Student: One helix of this phosphopantetheine adenylyltransferase carries a phenylalanine that faces the minibinder. What surrounds it?

Target: MKKKQKTIGLIGGSFDPITLGHAHLFVEGGRMFDELHIVTGVNPSKKYLFSADEREALVRAVVADLSIQVPVHFHYLKDRLLIQLASDLGVTHLVRGIRSTEDFNYETQMERVNRKINPGISTVYLVPPAELSEVSSSTVKGLVGFEGWEQIVGQYVHPMVLKALAHKHIASQCKEV

Starting binder: MPTLIIYVIPLGYSDEKYRYRFRVYVSDDDGDFAKVIEVDFTFDEDDSLSDVFEYLFEKFVFAVINNGNFDDFLKR

Predicted starting complex, target first:
């Protein structure tokens, strides 16, 4: 008789770097959908700690360690809206993380834009556990370089990301001291 | 701690109005989902979804504070 419709989730972010907060969205997405698309955004006006290639490589490495049971596809997004790429990929759902009431107002503005472009794509908002809501890429980057930062930052990122942050920190000092 | 999951499902556009379904779940660390509420709203083109979002988030926070009792979440 009727077959269940396939659901396809899309999760976008800068991932500079990917955090355990992002990993939570990927895990939940794997539980919710038959297929995931993970999209690394490139904004030419932003300064990134990691190159687009480095960010995607870290995202792929972290996802490989998450044991997600559905197909996962990876994309870049440059000079396009996420909803435009989602439309081209045949995505059924956008997945958005909300960490606080302040995120809520921002996400509402984005929902209005997405709704006008493609009202056929549903948006799913995830409010993660409080301990993950404190984790942002900006918070992670802001901790690098202060005494003992590896032990602290290591609580918010995958070990491979911690290693990458350490390499960037050393490189920024020009010479190993 | 539970994750709040809010599906915003576009149902269509007709007569200069958008119809949406809001489907709300709570997920635990084991991946079990509990459906909490499902409601439909109709919006004019200039309406914002933010009020619905604030309502659902406030109800979720209230339910979490009350030891995760989501039964009252369905009452109005």
């Amino acid at each position: 008789m009727k077959k269940k419709q396939k659901t396809i989730g899309l999760i976008g972010g800068s991932f500079d770097p990917i955090t355990l907060g992002h990993a939570h969205l990927f895990v939940e997405g794997g539980r919710m959908f038959d297929e995931l698309h993970i999209v690394t955004g490139v904004n030419p006006s932003k300064k990134y700690l990691f190159s687009a290639d480095e960010r995607e490589a870290l995202v792929r490495a972290v996802v490989a360690d998450l044991s997600i049971q559905v197909p996962v596809h990876f994309h870049y997004l440059k000079d396009r809206l996420l909803i435009q790429l989602a439309s081209d990929l045949g995505v059924t759902h956008l997945v958005r993380g909300i960490r606080s009431t302040e995120d809520f107002n921002y996400e509402t503005q984005m929902e209005r834009v997405n709704r006008k472009i493609n009202p056929g794509i549903s948006t799913v908002y995830l409010v993660p556990p409080a301990e993950l809501s404190e984790v942002s890429s900006s918070t992670v980057k802001g901790l690098v370089g202060f005494e003992g930062w590896e032990q602290i930052v290591g609580q918010y990122v995958h070990p491979m990301v911690l290693k990458a942050l350490a390499h960037k920190h050393i490189a920024s000092q020009c010479k190993e001291v | 701690m539970p994750t709040l999951i809010i599906y915003v499902i576009p149902l269509g556009y007709s007569d200069e109005k958008y119809r949406y379904r809001f489907r709300v779940y709570v997920s635990d660390d084991d991946g079990d989902f509990a459906k909490v509420i499902e409601v439909d709203f109709t919006f004019d083109e200039d309406d914002s979804l933010s009020d619905v979002f604030e309502y659902l988030f406030e109800k979720f926070v209230f339910a979490v504070i009350n030891n995760g009792n989501f039964d009252d979440f369905l009452k109005r």

Tutor: That is the target's Phe104, which joins Ile98 and Tyr125 around Phe53 of the binder's helix. The binder's first strand pairs with the target's Thr123, Tyr125 and Val127 through backbone hydrogen bonds, and its second strand reaches Arg115. All structures and outcomes here come from computer prediction, not from an assay.

Student: What do the binder changes Met1Phe and Phe57Leu do?

Tutor: Predicted affinity is about the same, so the parent sequence stays. At the N-terminus, phenylalanine rests on the target's Pro129 just as methionine does. In the helix, Phe57 has no steady contact and leucine only grazes Val127.

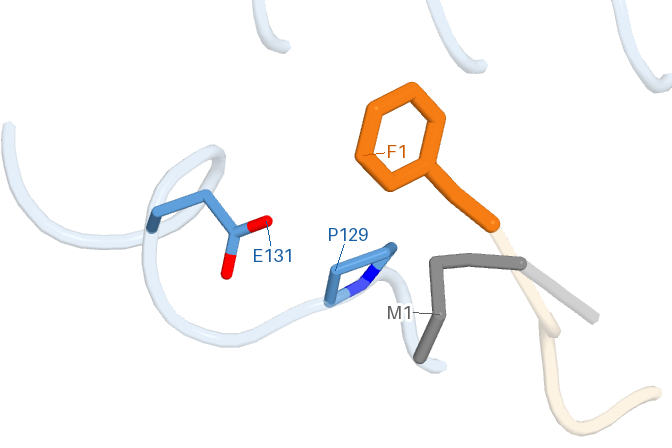
Met1Phe near Pro129 and Glu131, with the old side chain gray, the new one orange and target residues blue. Only one of the repeated predictions is pictured each time, with dashes for its possible hydrogen bonds; the text counts only contacts that most of the models share.

Student: And Ile5Met with Asp29Asn?

Tutor: This mutant is predicted to bind more weakly and is dropped. It cannot be placed reliably on the target. Ile5, in the pairing strand, lies against the target's Met32 and Leu126, while loop residue Asp29 only brushes Arg31. Flexible methionine may fit less snugly, but either change could be responsible.

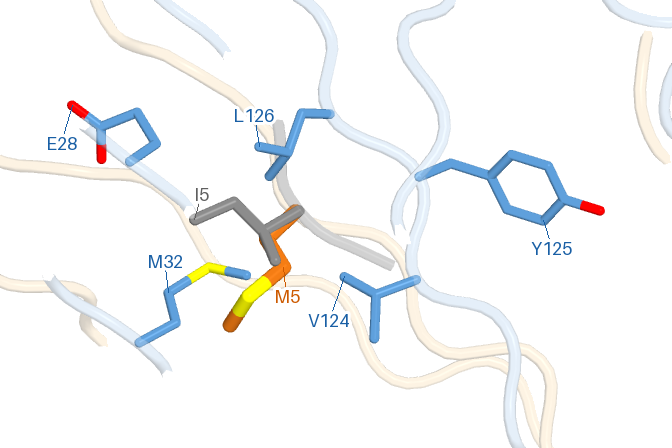
Ile5Met among the target's Met32, Val124 and Leu126.

Student: What about Ser50Ala and Phe53Leu, in the helix?

Tutor: Predicted binding is essentially unchanged, and neither is kept. Ser50 just reaches the target's Phe104, whereas alanine settles against Phe104, Asn105 and Thr108. Leucine keeps Phe104 and Tyr125 but gives up Ile98, so gain and loss may cancel.

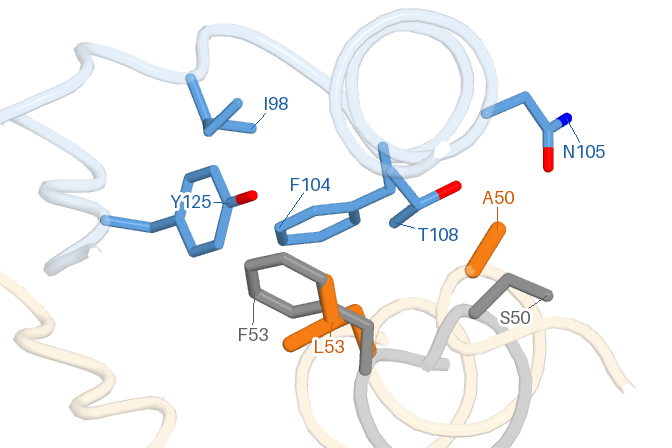
Ser50Ala and Phe53Leu beside the target's Ile98, Phe104, Thr108 and Tyr125.

Student: How do Tyr13Asp and Tyr18Ala fare?

Tutor: They are predicted to boost binding, and this becomes the parent sequence. Loop residue Tyr13 has no lasting contact, but aspartate forms a salt bridge with the target's Arg115. Ala18, in the second strand, still touches that arginine, and the binder's Arg19 gains a backbone hydrogen bond to it. Charge pairing plausibly helps, though neither change appears alone.

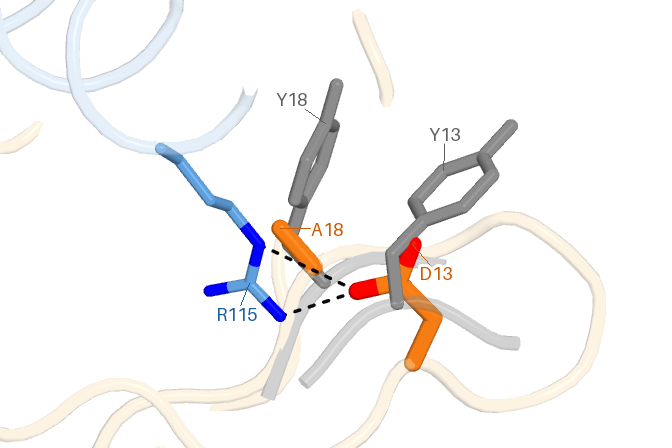
Tyr13Asp and Tyr18Ala around the target's Arg115.

Student: Then Val8Lys with Tyr20Gln?

Tutor: Predicted affinity is far lower, with no dependable placement, so both are rejected. Val8 pairs with the target's Thr123 and leans on Tyr125; Tyr20, in the second strand, covers Glu111 and Arg115. Lysine may put charge in a nonpolar spot, and glutamine lacks the ring's broad surface.

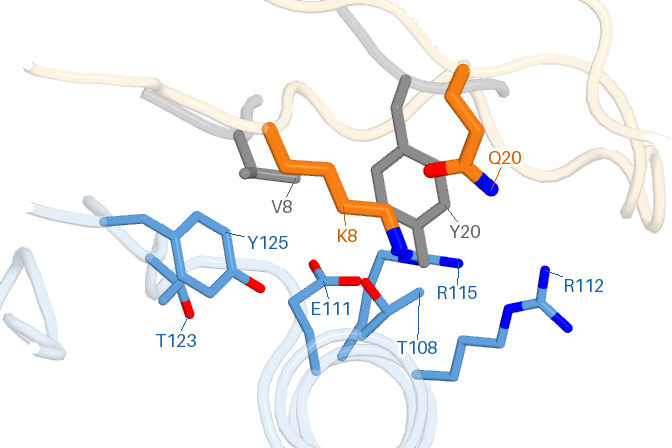
Val8Lys and Tyr20Gln near the target's Glu111, Arg115, Thr123 and Tyr125.

Student: What happens with Gly31Ala and Phe57Arg?

Tutor: The pair is predicted to diminish binding and is left behind. The mutant's position is uncertain. Phe57 now contacts the target's Val127, a hydrophobic partner that probably suits arginine poorly. Gly31, in the third strand, only skims the target's Arg31, though an added methyl could strain the binder's backbone.

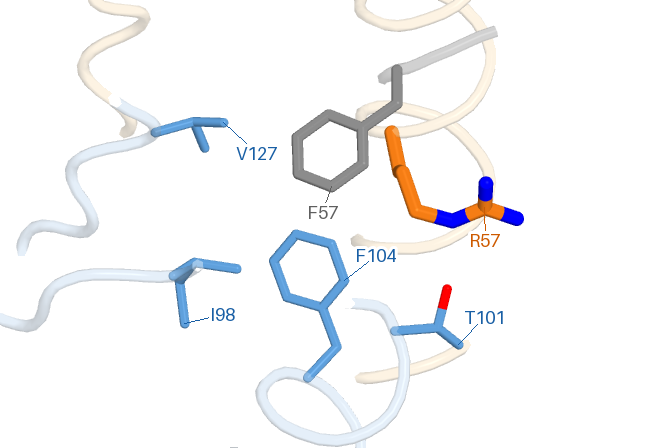
Phe57Arg near the target's Ile98, Phe104 and Val127.

Student: And Met1Gln with Gly12Pro?

Tutor: This mutant is predicted to bind more tightly and replaces the parent sequence. Glutamine keeps the contact with the target's Pro129, and loop position 12 still only grazes Arg115. Elsewhere the binder's Pro10, Glu54 and Phe60 gain Pro119, Phe104 and Val127 respectively, while positions 48 and 49 lose contacts. Proline may stiffen the loop, but the cause is unclear.

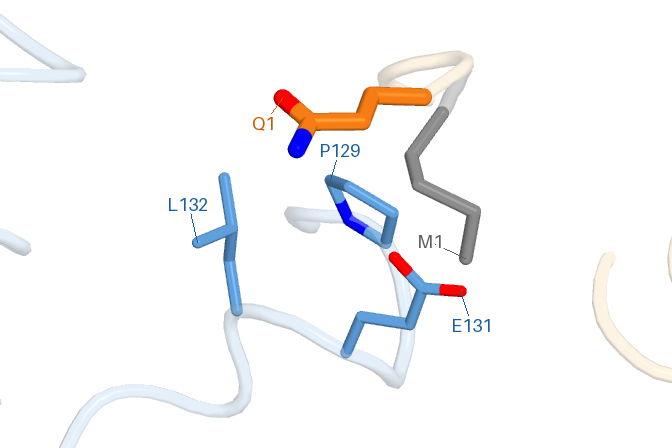
Met1Gln beside the target's Pro129 and Glu131.

Student: What of Asp46Pro and Leu49Met?

Tutor: Predicted affinity is higher, and both carry forward. At the helix's start, Asp46 has no steady partner, whereas proline lies against the target's Arg112. Methionine keeps leucine's contact with Thr108 but loses Glu111. Proline often suits a helix's first turn, which may contribute.

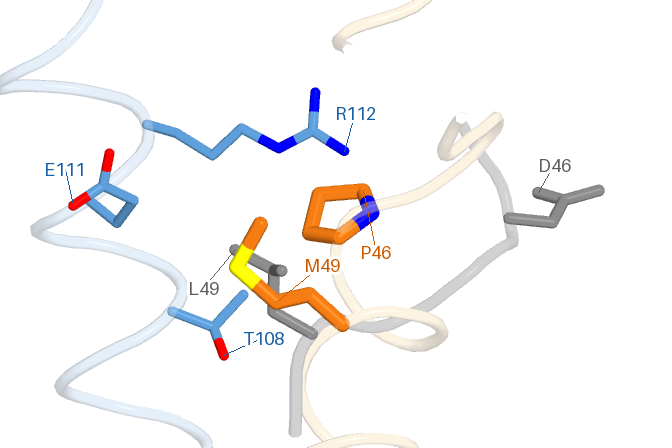
Asp46Pro and Leu49Met facing the target's Thr108, Glu111 and Arg112.

Student: How about Gln1Gly with Glu45Thr?

Tutor: Tighter binding is predicted, and the parent sequence takes both. Before and after, position 1 hardly reaches the target's Pro129 and Glu131, and loop position 45 hardly reaches Arg112. The binder's Phe53 gains Thr108, but the changed residues' own contacts do not explain the result.

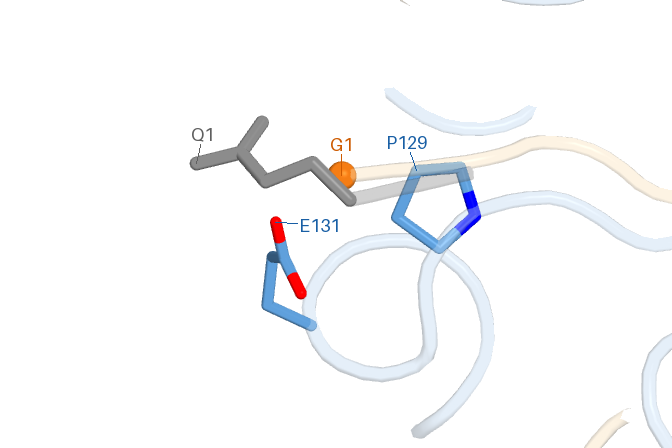
Gln1Gly near the target's Pro129 and Glu131.

Student: And Pro46Ile with Phe53Trp?

Tutor: They are predicted to diminish binding sharply and are discarded. Isoleucine loses proline's contact with the target's Arg112. Tryptophan keeps Phe104, trades Thr108 and Tyr125 for Ile98, Ser100 and Val127, and hydrogen-bonds to Thr101. Meanwhile the binder's Leu11 loses its backbone bond to Arg115, so the larger ring may be shifting the whole interface.

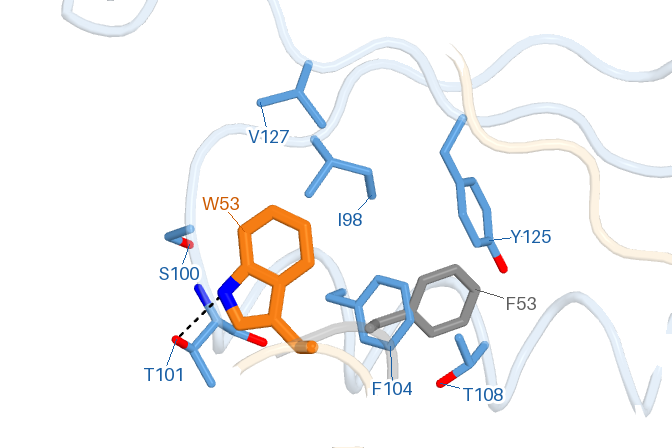
Phe53Trp among the target's Ile98, Thr101, Phe104, Tyr125 and Val127.

Student: What do Ile9Leu and Ala18Ser do?

Tutor: Predicted affinity is lower, so the parent sequence stands. Either residue at position 9 only brushes the target's Ser122. Serine replaces Ala18's nonpolar contact with Arg112 by a hydrogen bond, which may gain little in competition with water. Leucine also generally favors strands less than isoleucine.

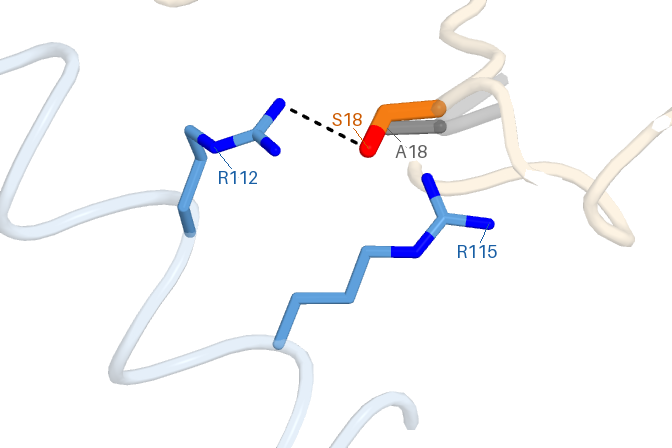
Ala18Ser beside the target's Arg112 and Arg115.

Student: Then Pro10Tyr with Tyr20Lys?

Tutor: This mutant is predicted to bind much more weakly and is set aside. No reliable arrangement emerges. Pro10 ends the pairing strand against the target's Pro119 and Ser122, where tyrosine may be too bulky. Lysine removes the ring covering Glu111 and Arg115 and could repel the arginine.

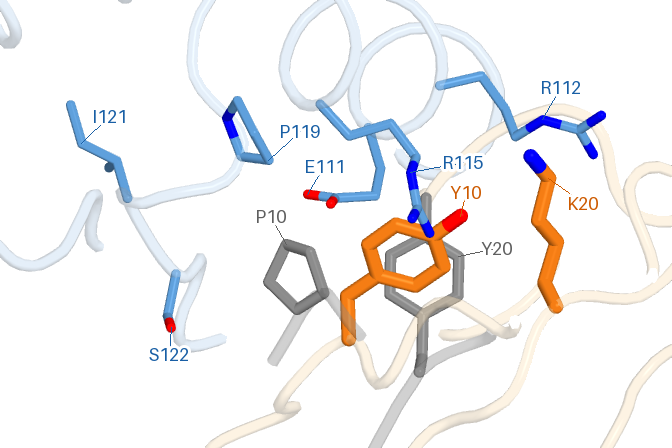
Pro10Tyr and Tyr20Lys near the target's Glu111, Arg115, Pro119 and Ser122.

Student: What about Ser50Glu and Phe57Tyr?

Tutor: Predicted affinity barely moves, and neither is adopted. Ser50 now hydrogen-bonds to the target's Asn105; glutamate instead rests against it and Phe104. Tyrosine keeps Phe57's contacts with Thr101, Phe104 and Val127 while losing Arg99 and Ser100. Retaining the ring apparently suffices here.

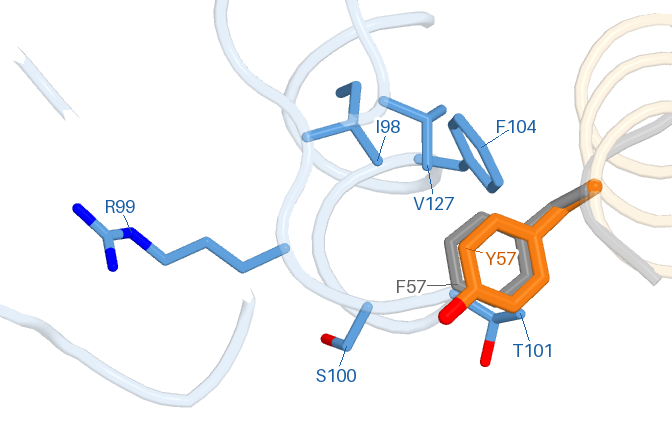
Phe57Tyr near the target's Thr101, Phe104 and Val127.

Student: And Ser50Ala with Phe53Leu, on the present parent sequence?

Tutor: Here they are predicted to boost binding, and both are kept. Alanine swaps the hydrogen bond to the target's Asn105 for contact with Phe104. Leucine holds Phe104 and Tyr125 but releases Thr108. The binder's Tyr20 gains a hydrogen bond to Glu111, Pro46 reaches Gln109 and Phe57 reaches Ile98. This pair was neutral earlier, so its effect seems to depend on the intervening changes.

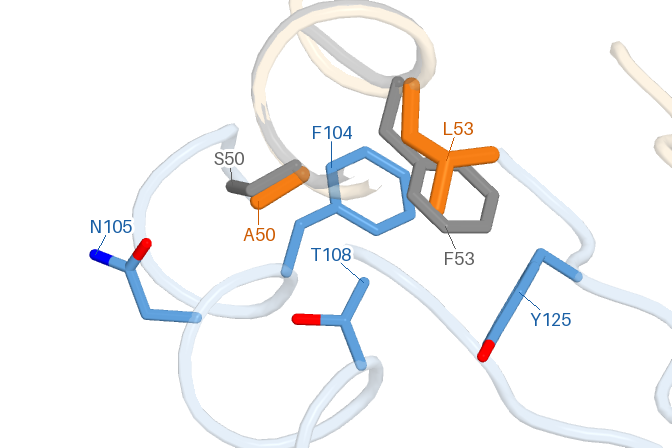
Ser50Ala and Phe53Leu beside the target's Phe104, Asn105, Thr108 and Tyr125.

Student: How do Ile6Leu and Leu53Phe fare?

Tutor: Much weaker binding is predicted, and the parent sequence is retained. Leu6 keeps the backbone pairing with the target's Tyr125 and adds side-chain contact. Phenylalanine touches Phe104 and Tyr125 as leucine does, yet the hydrogen bonds from the binder's Tyr20 to Glu111 and Pro46 to Thr108 disappear. Earlier parent sequences accommodate Phe53, so Leu6, or crowding between the pair, may be responsible.

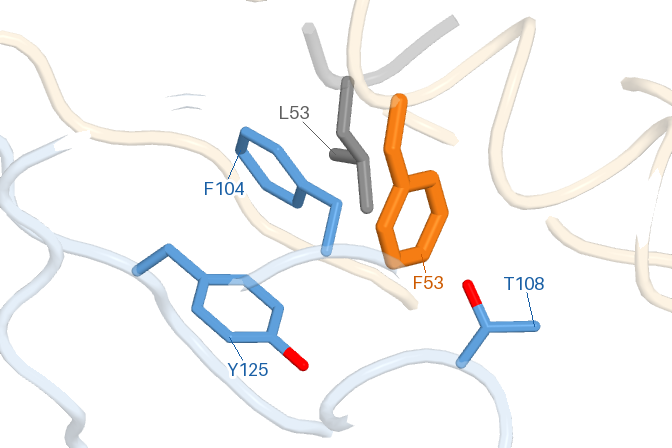
Leu53Phe beside the target's Phe104, Thr108 and Tyr125.

Student: And Ser27Lys with Asp44Ala?

Tutor: Predicted binding stays level, so neither carries forward. In the second strand, lysine turns a glancing contact with the target's Glu28 into a salt bridge, but approaches the like-charged Arg31. Loop position 44 still only grazes Arg112. Contacts lost by the binder's Thr3 and Ile5 may also offset the bridge.

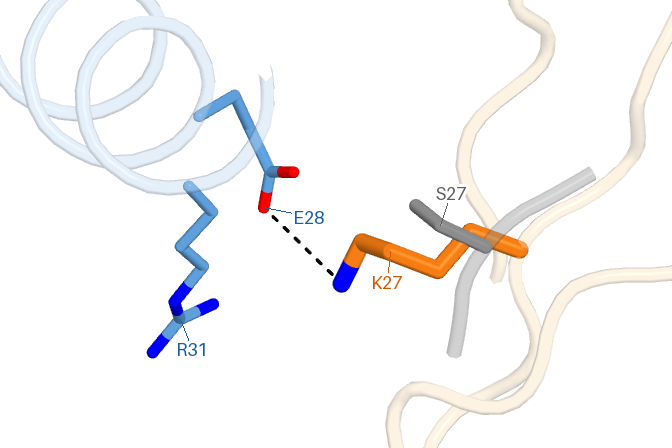
Ser27Lys near the target's Glu28 and Arg31.

Student: What happens with Pro10Ser and Leu53Tyr?

Tutor: Predicted affinity is far lower, the placement is doubtful, and both are rejected. Serine gives up the rigid ring lying against the target's Arg115, Pro119 and Ser122. Tyrosine brings bulk and a hydroxyl to Leu53's spot by Phe104 and Tyr125. Either could disturb the fit.

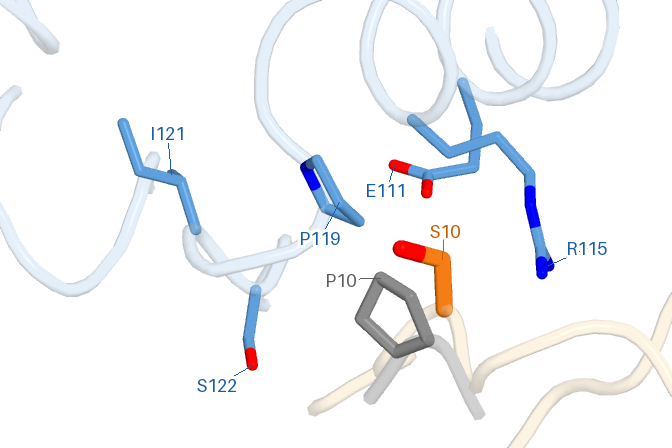
Pro10Ser near the target's Arg115, Pro119 and Ser122.

Student: Which design comes out best overall?

Tutor: The parent sequence that gained Ala50 and Leu53. It has a confidently modelled interface and is predicted to bind far more tightly than the start.

Final binder: GPTLIIYVIPLPDSDEKARYRFRVYVSDDDGDFAKVIEVDFTFDTPDSMADVLEYLFEKFVFAVINNGNFDDFLKR

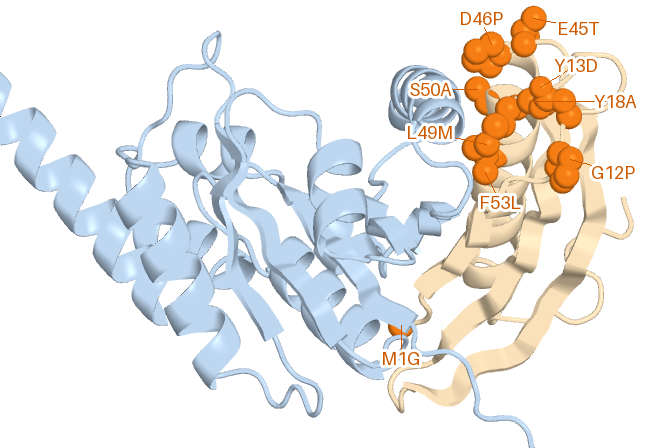
The final complex, with the target pale blue, the binder pale orange and changed side chains as orange spheres.

Student: So what does this target want from a binder?

Tutor: Since the changes come in pairs, single-position preferences are inferences. The predictions favor a binder strand whose Leu4, Ile6 and Val8 pair with the target's Val127, Tyr125 and Thr123, with nonpolar Ile5 and Tyr7 against Met32 and compact Pro10 by Pro119. Around the target's Arg115, they favor an acid at binder position 13, alanine at 18 and tyrosine at 20. Along the helix, they favor proline at 46 by Arg112, then alanine at 50, leucine at 53 and an aromatic ring at 57, gathered around Phe104.

They disfavor mutants with tryptophan or tyrosine at 53, positive charge at 8, 20 or 57, leucine at 6 or 9, or replacements for Pro10 and Tyr20. An added hydrogen bond or salt bridge does not by itself ensure tighter predicted binding.